The starting design was a nanobody modelled against a nucleotidyltransferase domain-containing protein from a Patescibacteria bacterium.

Target sequence: MSEILTKNQLNKLCKKYHINVIYLFGSRAENKATSQSDYDFAVLLDEKVKEKEYGQYQINIISELLILIKTERIDLIILNNKKNPLLLKYNIIKQGKVLYEKNKDERVYLEVDILRRWFDWQYFEEMWGNIYIKQMAKGKIF

Starting nanobody: EVQLVESGGGVVQPGGSLRLSCVASRISFNLDVVAWYRQTPGNQRDWLATILFRDTQLYADSVKGRFTVSRDNAKNTVYLQMNSLRPEDTALYYCRDLERGYWGQGTLVTVSS

It sat on a largely helical surface. Its CDR2 loop lay against the target's Tyr90, Ile93, Lys94 and Leu115, CDR3 reached the target's Phe119, Tyr123 and Phe124, and framework residue Trp47 rested beside the target's Glu126 and Met127. Numbering runs sequentially along each chain, without an antibody scheme. Every structure and binding effect here was computed, and would need confirming by experiment.

## Candidate 1: Phe53Tyr

We begin in CDR2, where Phe53 nestled among the target's Tyr90, Ile93, Lys94 and Leu115. With Phe53Tyr, predicted affinity was maintained. Tyrosine hydrogen-bonded to Tyr90 but let go of Ile93, perhaps an even trade. The starting sequence remained the working design.

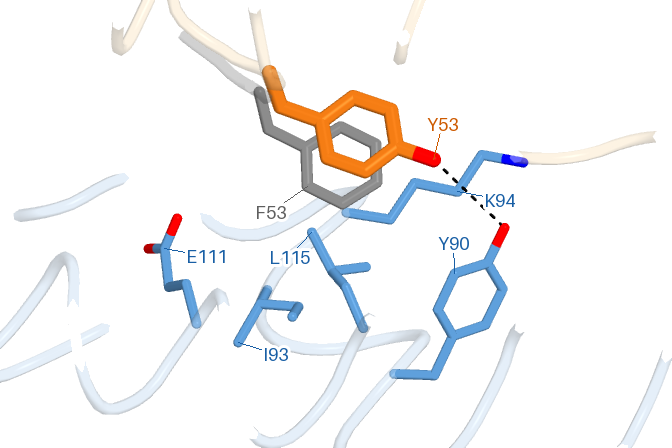
Phe53Tyr beside Tyr90, Ile93, Lys94 and Leu115, with the old side chain gray, the new one orange and target residues blue. The close-ups each come from a single predicted structure, whose polar contacts are dashed; some don't hold up in repeat predictions, and the text doesn't count them.

## Candidate 2: Leu52Tyr

Next door, Leu52 only grazed the target's Glu111, Val112 and Leu115. Following Leu52Tyr, modelled binding was enhanced. The ring settled against Glu111 and Leu115 and hydrogen-bonded to Glu111, so a longer side chain with a polar tip probably filled underused space. This became the working design.

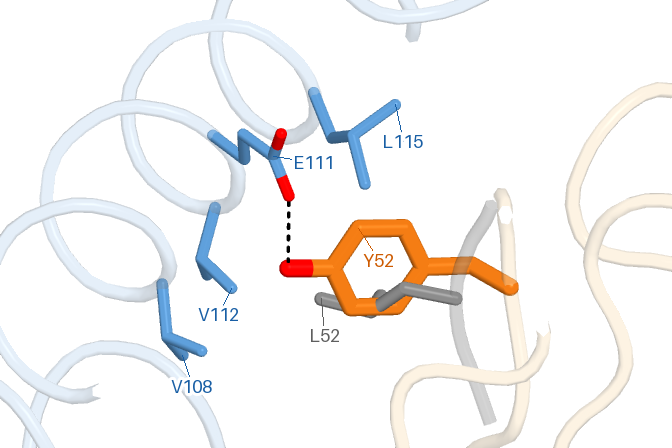
Leu52Tyr near the target's Glu111, Val112 and Leu115.

## Candidate 3: Tyr52Glu

That new tyrosine, leaning on the target's Glu111 and Leu115, was then exchanged for an acid. What Tyr52Glu produced was far weaker predicted binding. The nanobody could not be placed reliably, plausibly because the ring was gone and a negative charge faced Glu111. Tyr52 stayed.

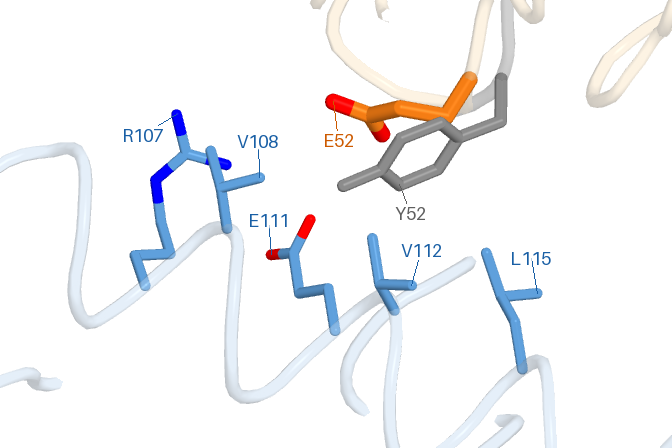
Tyr52Glu with the target's Arg107, Glu111 and Leu115.

## Candidate 4: Phe53Tyr

This swap returned, now alongside Tyr52, with Phe53 still touching the target's Tyr90, Ile93, Lys94 and Leu115. The variant seemed, in the model, to bind about as strongly as the working design. A hydrogen bond to Tyr90 apparently offset lost contact with Ile93 and Leu115. Phe53 stayed.

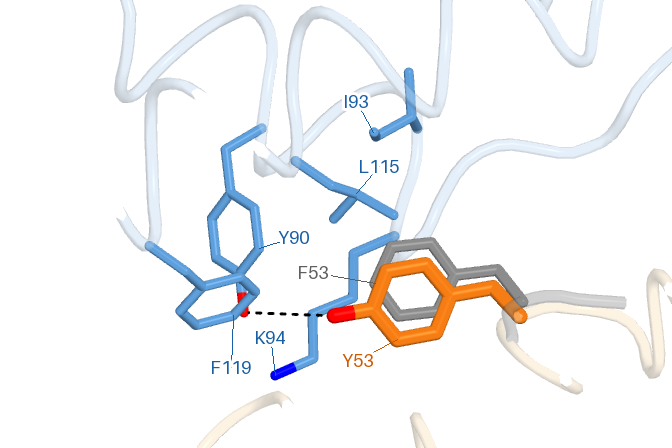
Phe53Tyr among the target's Tyr90, Ile93, Lys94 and Leu115.

## Candidate 5: Leu98Met

Over in CDR3, Leu98 lay against the target's Tyr123 and Phe124, its backbone hydrogen-bonded to Tyr123. Our model estimated that Leu98Met boosted binding. Methionine kept both aromatic neighbours but lost the hydrogen bond, and the binder's Leu58 left the target's Ile131. A flexible chain may fit the rings better, though the contacts do not explain the gain. Met98 joined the working design.

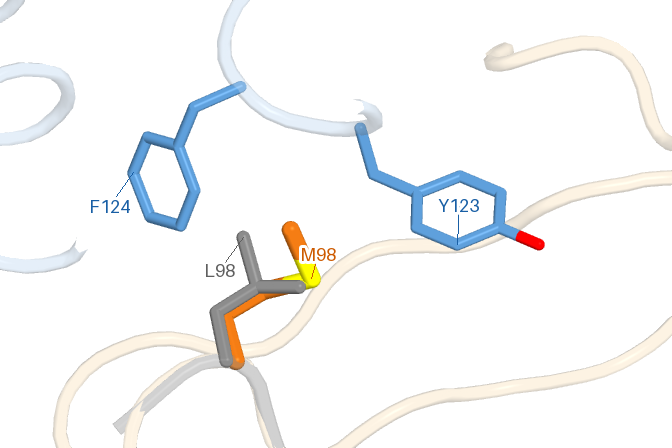
Leu98Met against the target's Tyr123 and Phe124.

## Candidate 6: Val33Tyr + Thr50Val + Glu99Asn

Val33, in CDR1, brushed the target's Phe124, and Thr50, in CDR2, touched its Met127. Glu99, in CDR3, hydrogen-bonded to the target's Tyr90, formed a salt bridge with Lys94 and met Phe119. With these swaps, predicted affinity worsened sharply. No dependable pose emerged. Losing the salt bridge or crowding position 33 could have mattered, but no swap was isolated, and none was kept.

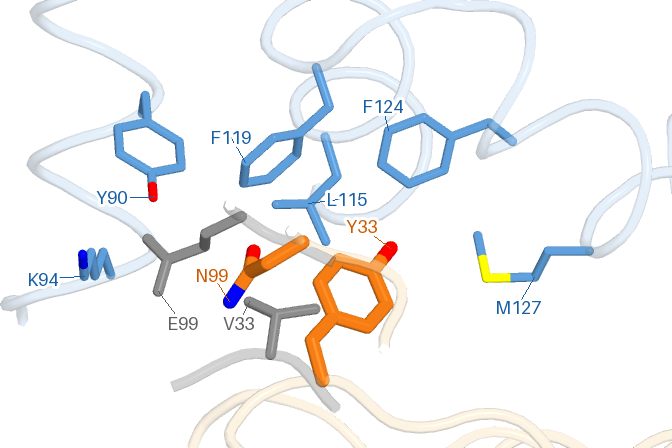
Glu99Asn and Val33Tyr with the target's Tyr90, Lys94, Phe119 and Phe124.

## Candidate 7: Asp32Asn + Val33Pro + Tyr52Leu

In CDR1, Asp32 formed a salt bridge with the target's Lys94, and Val33 skimmed Phe124. Tyr52 held the target's Glu111 and Leu115. Following these swaps, computed binding was greatly reduced. Asn32 offered Lys94 only a hydrogen bond, Pro33 met Leu115, Leu52 lost Glu111, and the binder's Phe53 left Tyr90. Several losses probably added up, and the set was dropped.

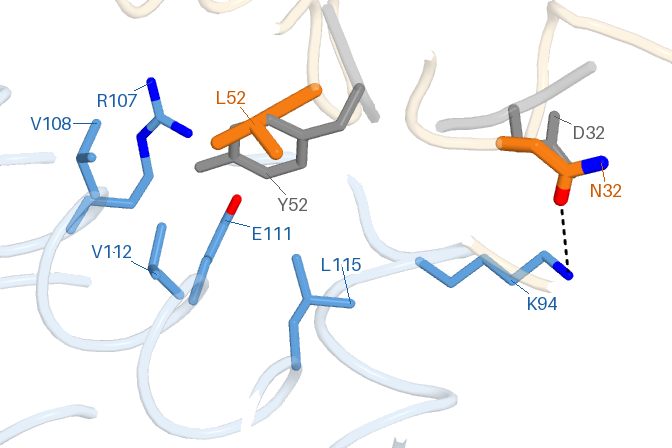
Tyr52Leu and Asp32Asn near the target's Lys94, Glu111 and Leu115.

## Candidate 8: Arg96Phe

Arg96, in CDR3, rested on the target's Tyr123. Arg96Phe left predicted binding essentially unaltered. Phenylalanine kept that contact, suggesting the charge was dispensable. In the framework, Tyr37 gained a hydrogen bond to Tyr123's backbone, while Asp46 approached the target's like-charged Glu126, effects that may have cancelled. The swap was not adopted here.

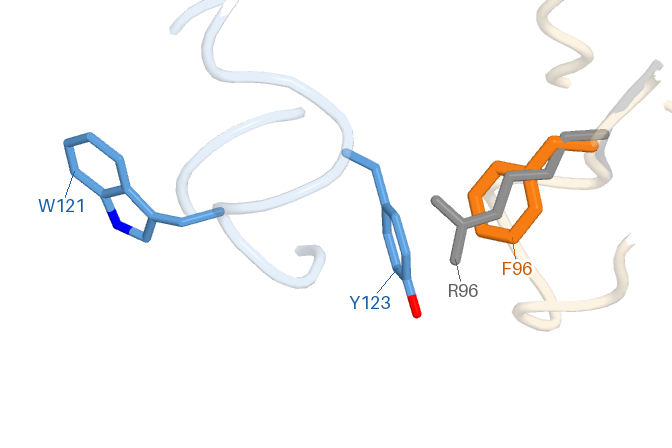
Arg96Phe beside the target's Trp121 and Tyr123.

## Candidate 9: Val33Leu

Back in CDR1, Val33 made only glancing contact with the target's Phe124. The Val33Leu variant seemed, by prediction, to bind less strongly than the working design. Leucine reached the target's Leu115 and Phe119, so the contacts do not account for the decline. The working design was unchanged.

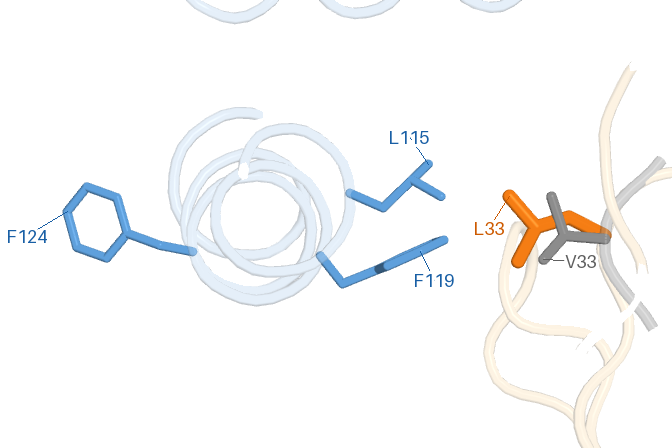
Val33Leu with the target's Leu115, Phe119 and Phe124.

## Candidate 10: Phe53Tyr + Arg96Asn + Glu99Ala

Phe53 occupied its patch around the target's Ile93, Arg96 touched the target's Tyr123, and Glu99 engaged its Tyr90, Lys94 and Phe119. Our model estimated that these swaps greatly diminished binding. The pose became uncertain. Since Phe53Tyr alone had been tolerated, suspicion fell on the CDR3 swaps, separately or together. None was kept.

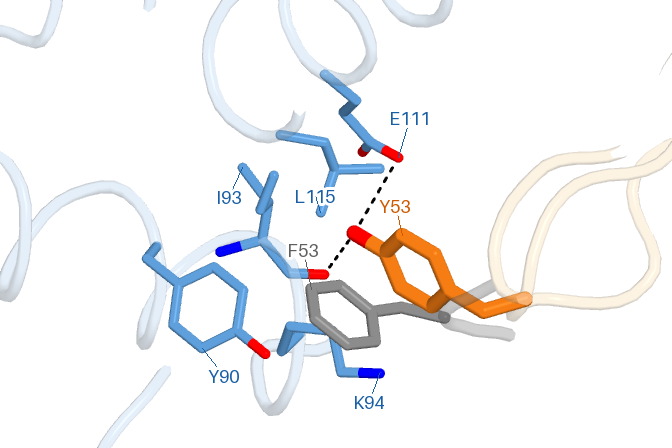
Phe53Tyr near the target's Tyr90, Ile93, Lys94 and Leu115.

## Candidate 11: Asp32Trp

Here the swap replaced Asp32, the CDR1 acid paired with the target's Lys94. With Asp32Trp, predicted affinity worsened. Tryptophan lay against the lysine, but that contact was probably a poor substitute for a salt bridge. Asp32 stayed.

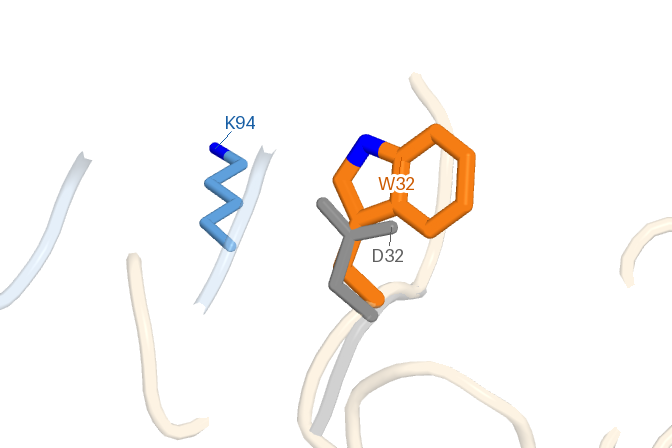
Asp32Trp next to the target's Lys94.

## Candidate 12: Phe53Gln

Now we return to Phe53, between the target's Tyr90, Ile93, Lys94 and Leu115. Following Phe53Gln, modelled binding was much reduced. No trustworthy placement was found. A polar amide presumably could not cover this largely greasy patch as a ring did, and the swap was discarded.

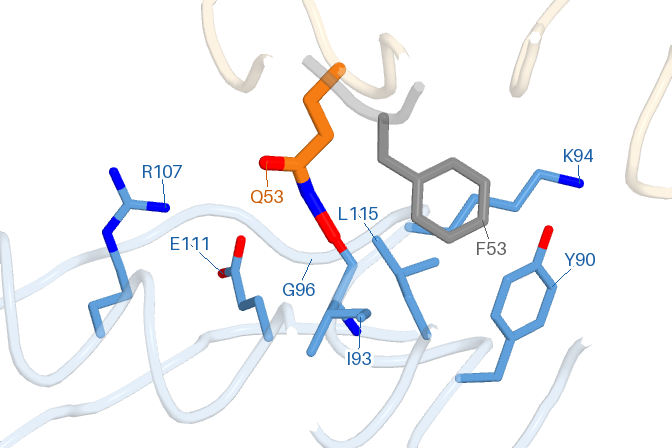
Phe53Gln amid the target's Tyr90, Ile93, Lys94 and Leu115.

## Candidate 13: Phe29Gly + Val33Leu + Arg96Phe

Phe29, in CDR1, had no consistent target contact, while Val33 grazed the target's Phe124 and Arg96 rested on its Tyr123. What this combination produced was tighter predicted binding. Gly29 made no steady contact either, Leu33 reached Leu115, Phe119 and now Phe124, and Phe96 kept Tyr123. The framework changes seen with Arg96Phe reappeared.

Recall that Val33Leu alone had been unfavorable and Arg96Phe neutral. Glycine may have let CDR1 seat the leucine better, or the other swaps may have cooperated, but no variant separated these explanations. All three entered the working design.

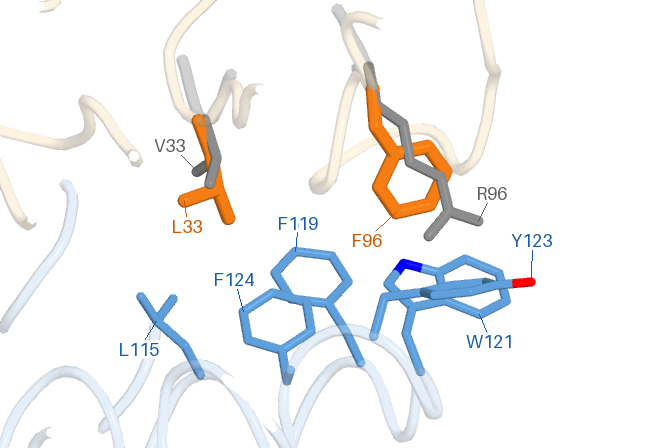
Val33Leu and Arg96Phe with the target's Leu115, Phe119, Tyr123 and Phe124.

## Candidate 14: Phe53Lys

Phe53 still sat among the target's Tyr90, Ile93, Lys94 and Leu115. The Phe53Lys variant seemed, in the model, to bind far less strongly than the working design. Its position could not be settled. As with glutamine, losing the ring probably hurt, and a positive charge near Lys94 may have added repulsion. Phe53 stayed.

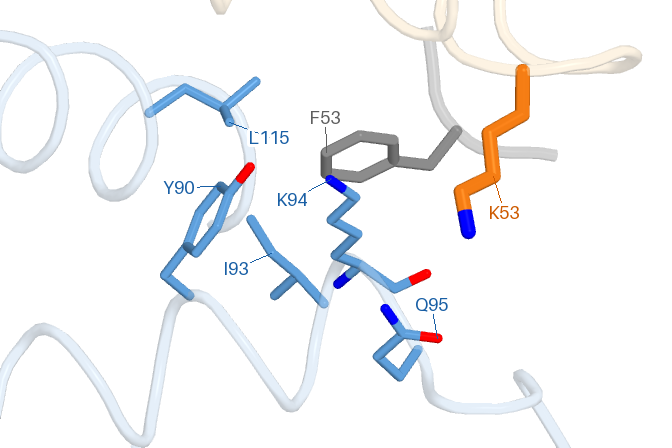
Phe53Lys, laid onto the earlier design's pose, near the target's Tyr90, Ile93, Lys94 and Leu115.

## Candidate 15: Thr50Asn

Thr50, in CDR2, leaned on the target's Met127. Our model estimated that Thr50Asn diminished binding severely. Asparagine still touched Met127, though the binder's Met98 lost a backbone hydrogen bond to the target's Trp121. An amide may suit methionine poorly, but the contacts hardly explain so large a fall. Thr50 stayed.

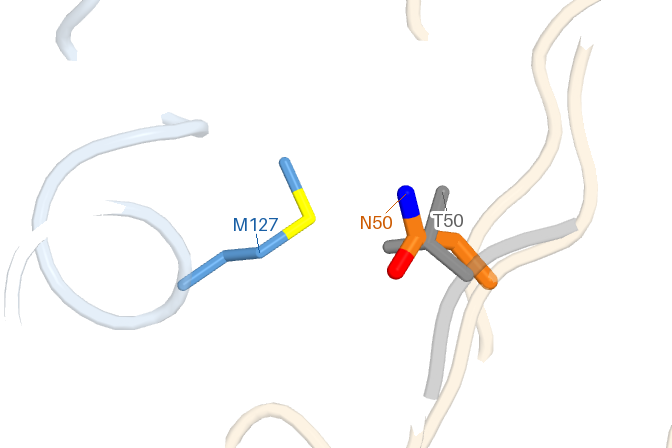
Thr50Asn beside the target's Met127.

## Candidate 16: Tyr52Trp

Tyr52 lay on the target's Glu111 and Leu115, hydrogen-bonding to the former. With Tyr52Trp, predicted affinity was maintained. Tryptophan preserved those interactions and added Val108 and Val112. However, framework residues Tyr37 and Trp47 lost hydrogen bonds to the target, while Asp46 moved away from its Glu126. Gains and losses perhaps balanced, and Tyr52 stayed.

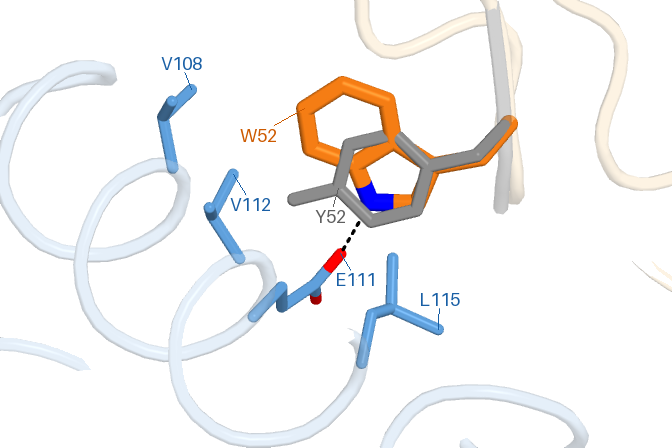
Tyr52Trp, with the old binder laid onto the new pose, beside the target's Val108, Glu111, Val112 and Leu115.

## Candidate 17: Gly101Ala

Gly101, in CDR3, scarcely reached the target's Trp121. Following Gly101Ala, computed binding was about the same. The added methyl met Trp121, but the binder's Met98 lost its backbone hydrogen bond there, possibly another even exchange. Gly101 stayed.

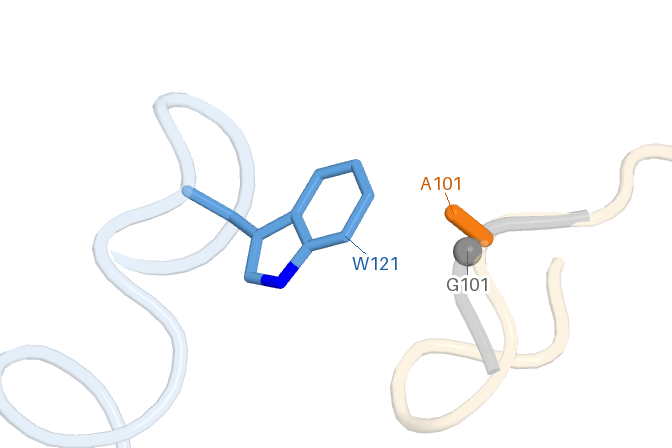
Gly101Ala next to the target's Trp121.

## Candidate 18: Tyr52Leu

This swap restored the original leucine in place of the tyrosine that held the target's Glu111 and Leu115. What Tyr52Leu produced was weaker predicted binding. Leucine kept only Leu115, while the binder's Leu33 left the target's Phe124 and its Phe53 left Leu115. The ring apparently helped seat its neighbours as well as bonding to Glu111, and it stayed.

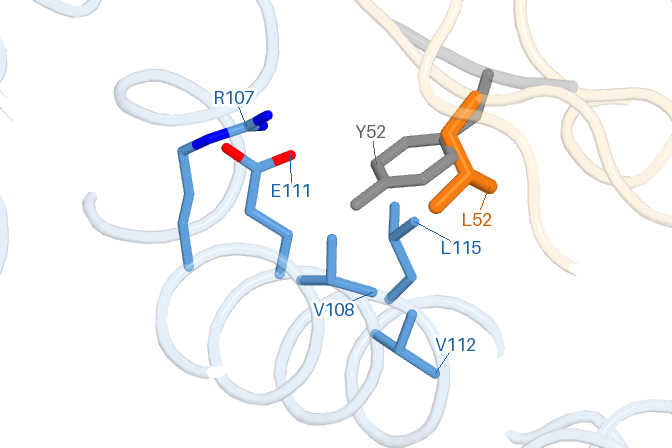
Tyr52Leu near the target's Val108, Glu111, Val112 and Leu115.

## What the predictions favor

The best design overall was candidate 13, carrying Phe29Gly + Val33Leu + Leu52Tyr + Arg96Phe + Leu98Met. It was predicted to bind far better than the start, with moderate confidence in the modelled interface.

Final nanobody: EVQLVESGGGVVQPGGSLRLSCVASRISGNLDLVAWYRQTPGNQRDWLATIYFRDTQLYADSVKGRFTVSRDNAKNTVYLQMNSLRPEDTALYYCFDMERGYWGQGTLVTVSS

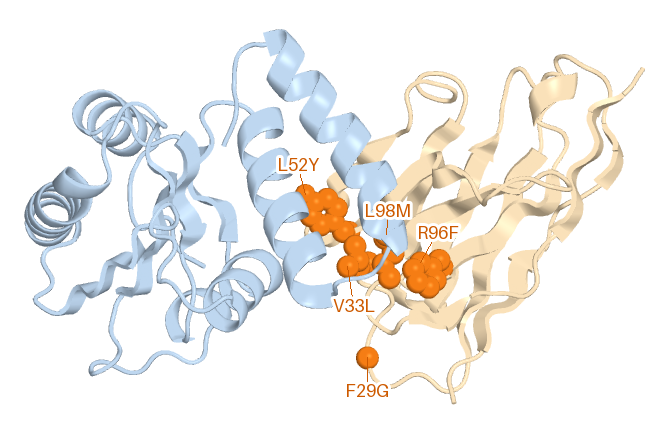
The final complex, with the target pale blue, the binder pale orange and side chains that differ from the start as orange spheres.

So what did this target want? In CDR2, the predictions favored neighbouring aromatic rings. Binder position 52 did best with tyrosine or tryptophan, able to cover the target's Leu115 and hydrogen-bond to Glu111, and position 53 with phenylalanine or tyrosine against the target's Tyr90 and Lys94. The binder's Trp47, Arg54, Thr56 and Leu58 also carried contacts, but were never varied.

Around the target's Phe119, Tyr123 and Phe124, the models favored methionine at binder position 98 and accepted arginine or phenylalanine at 96. Leucine at 33 was favored only together with Gly29 and Phe96. The target's Lys94 appeared to want acidic partners, Asp32 and Glu99, although Glu99 was only ever replaced alongside other swaps.

The predictions argued against glutamate or leucine at binder position 52, glutamine or lysine at 53, asparagine in place of Thr50, and trading the Asp32 salt bridge for bulk.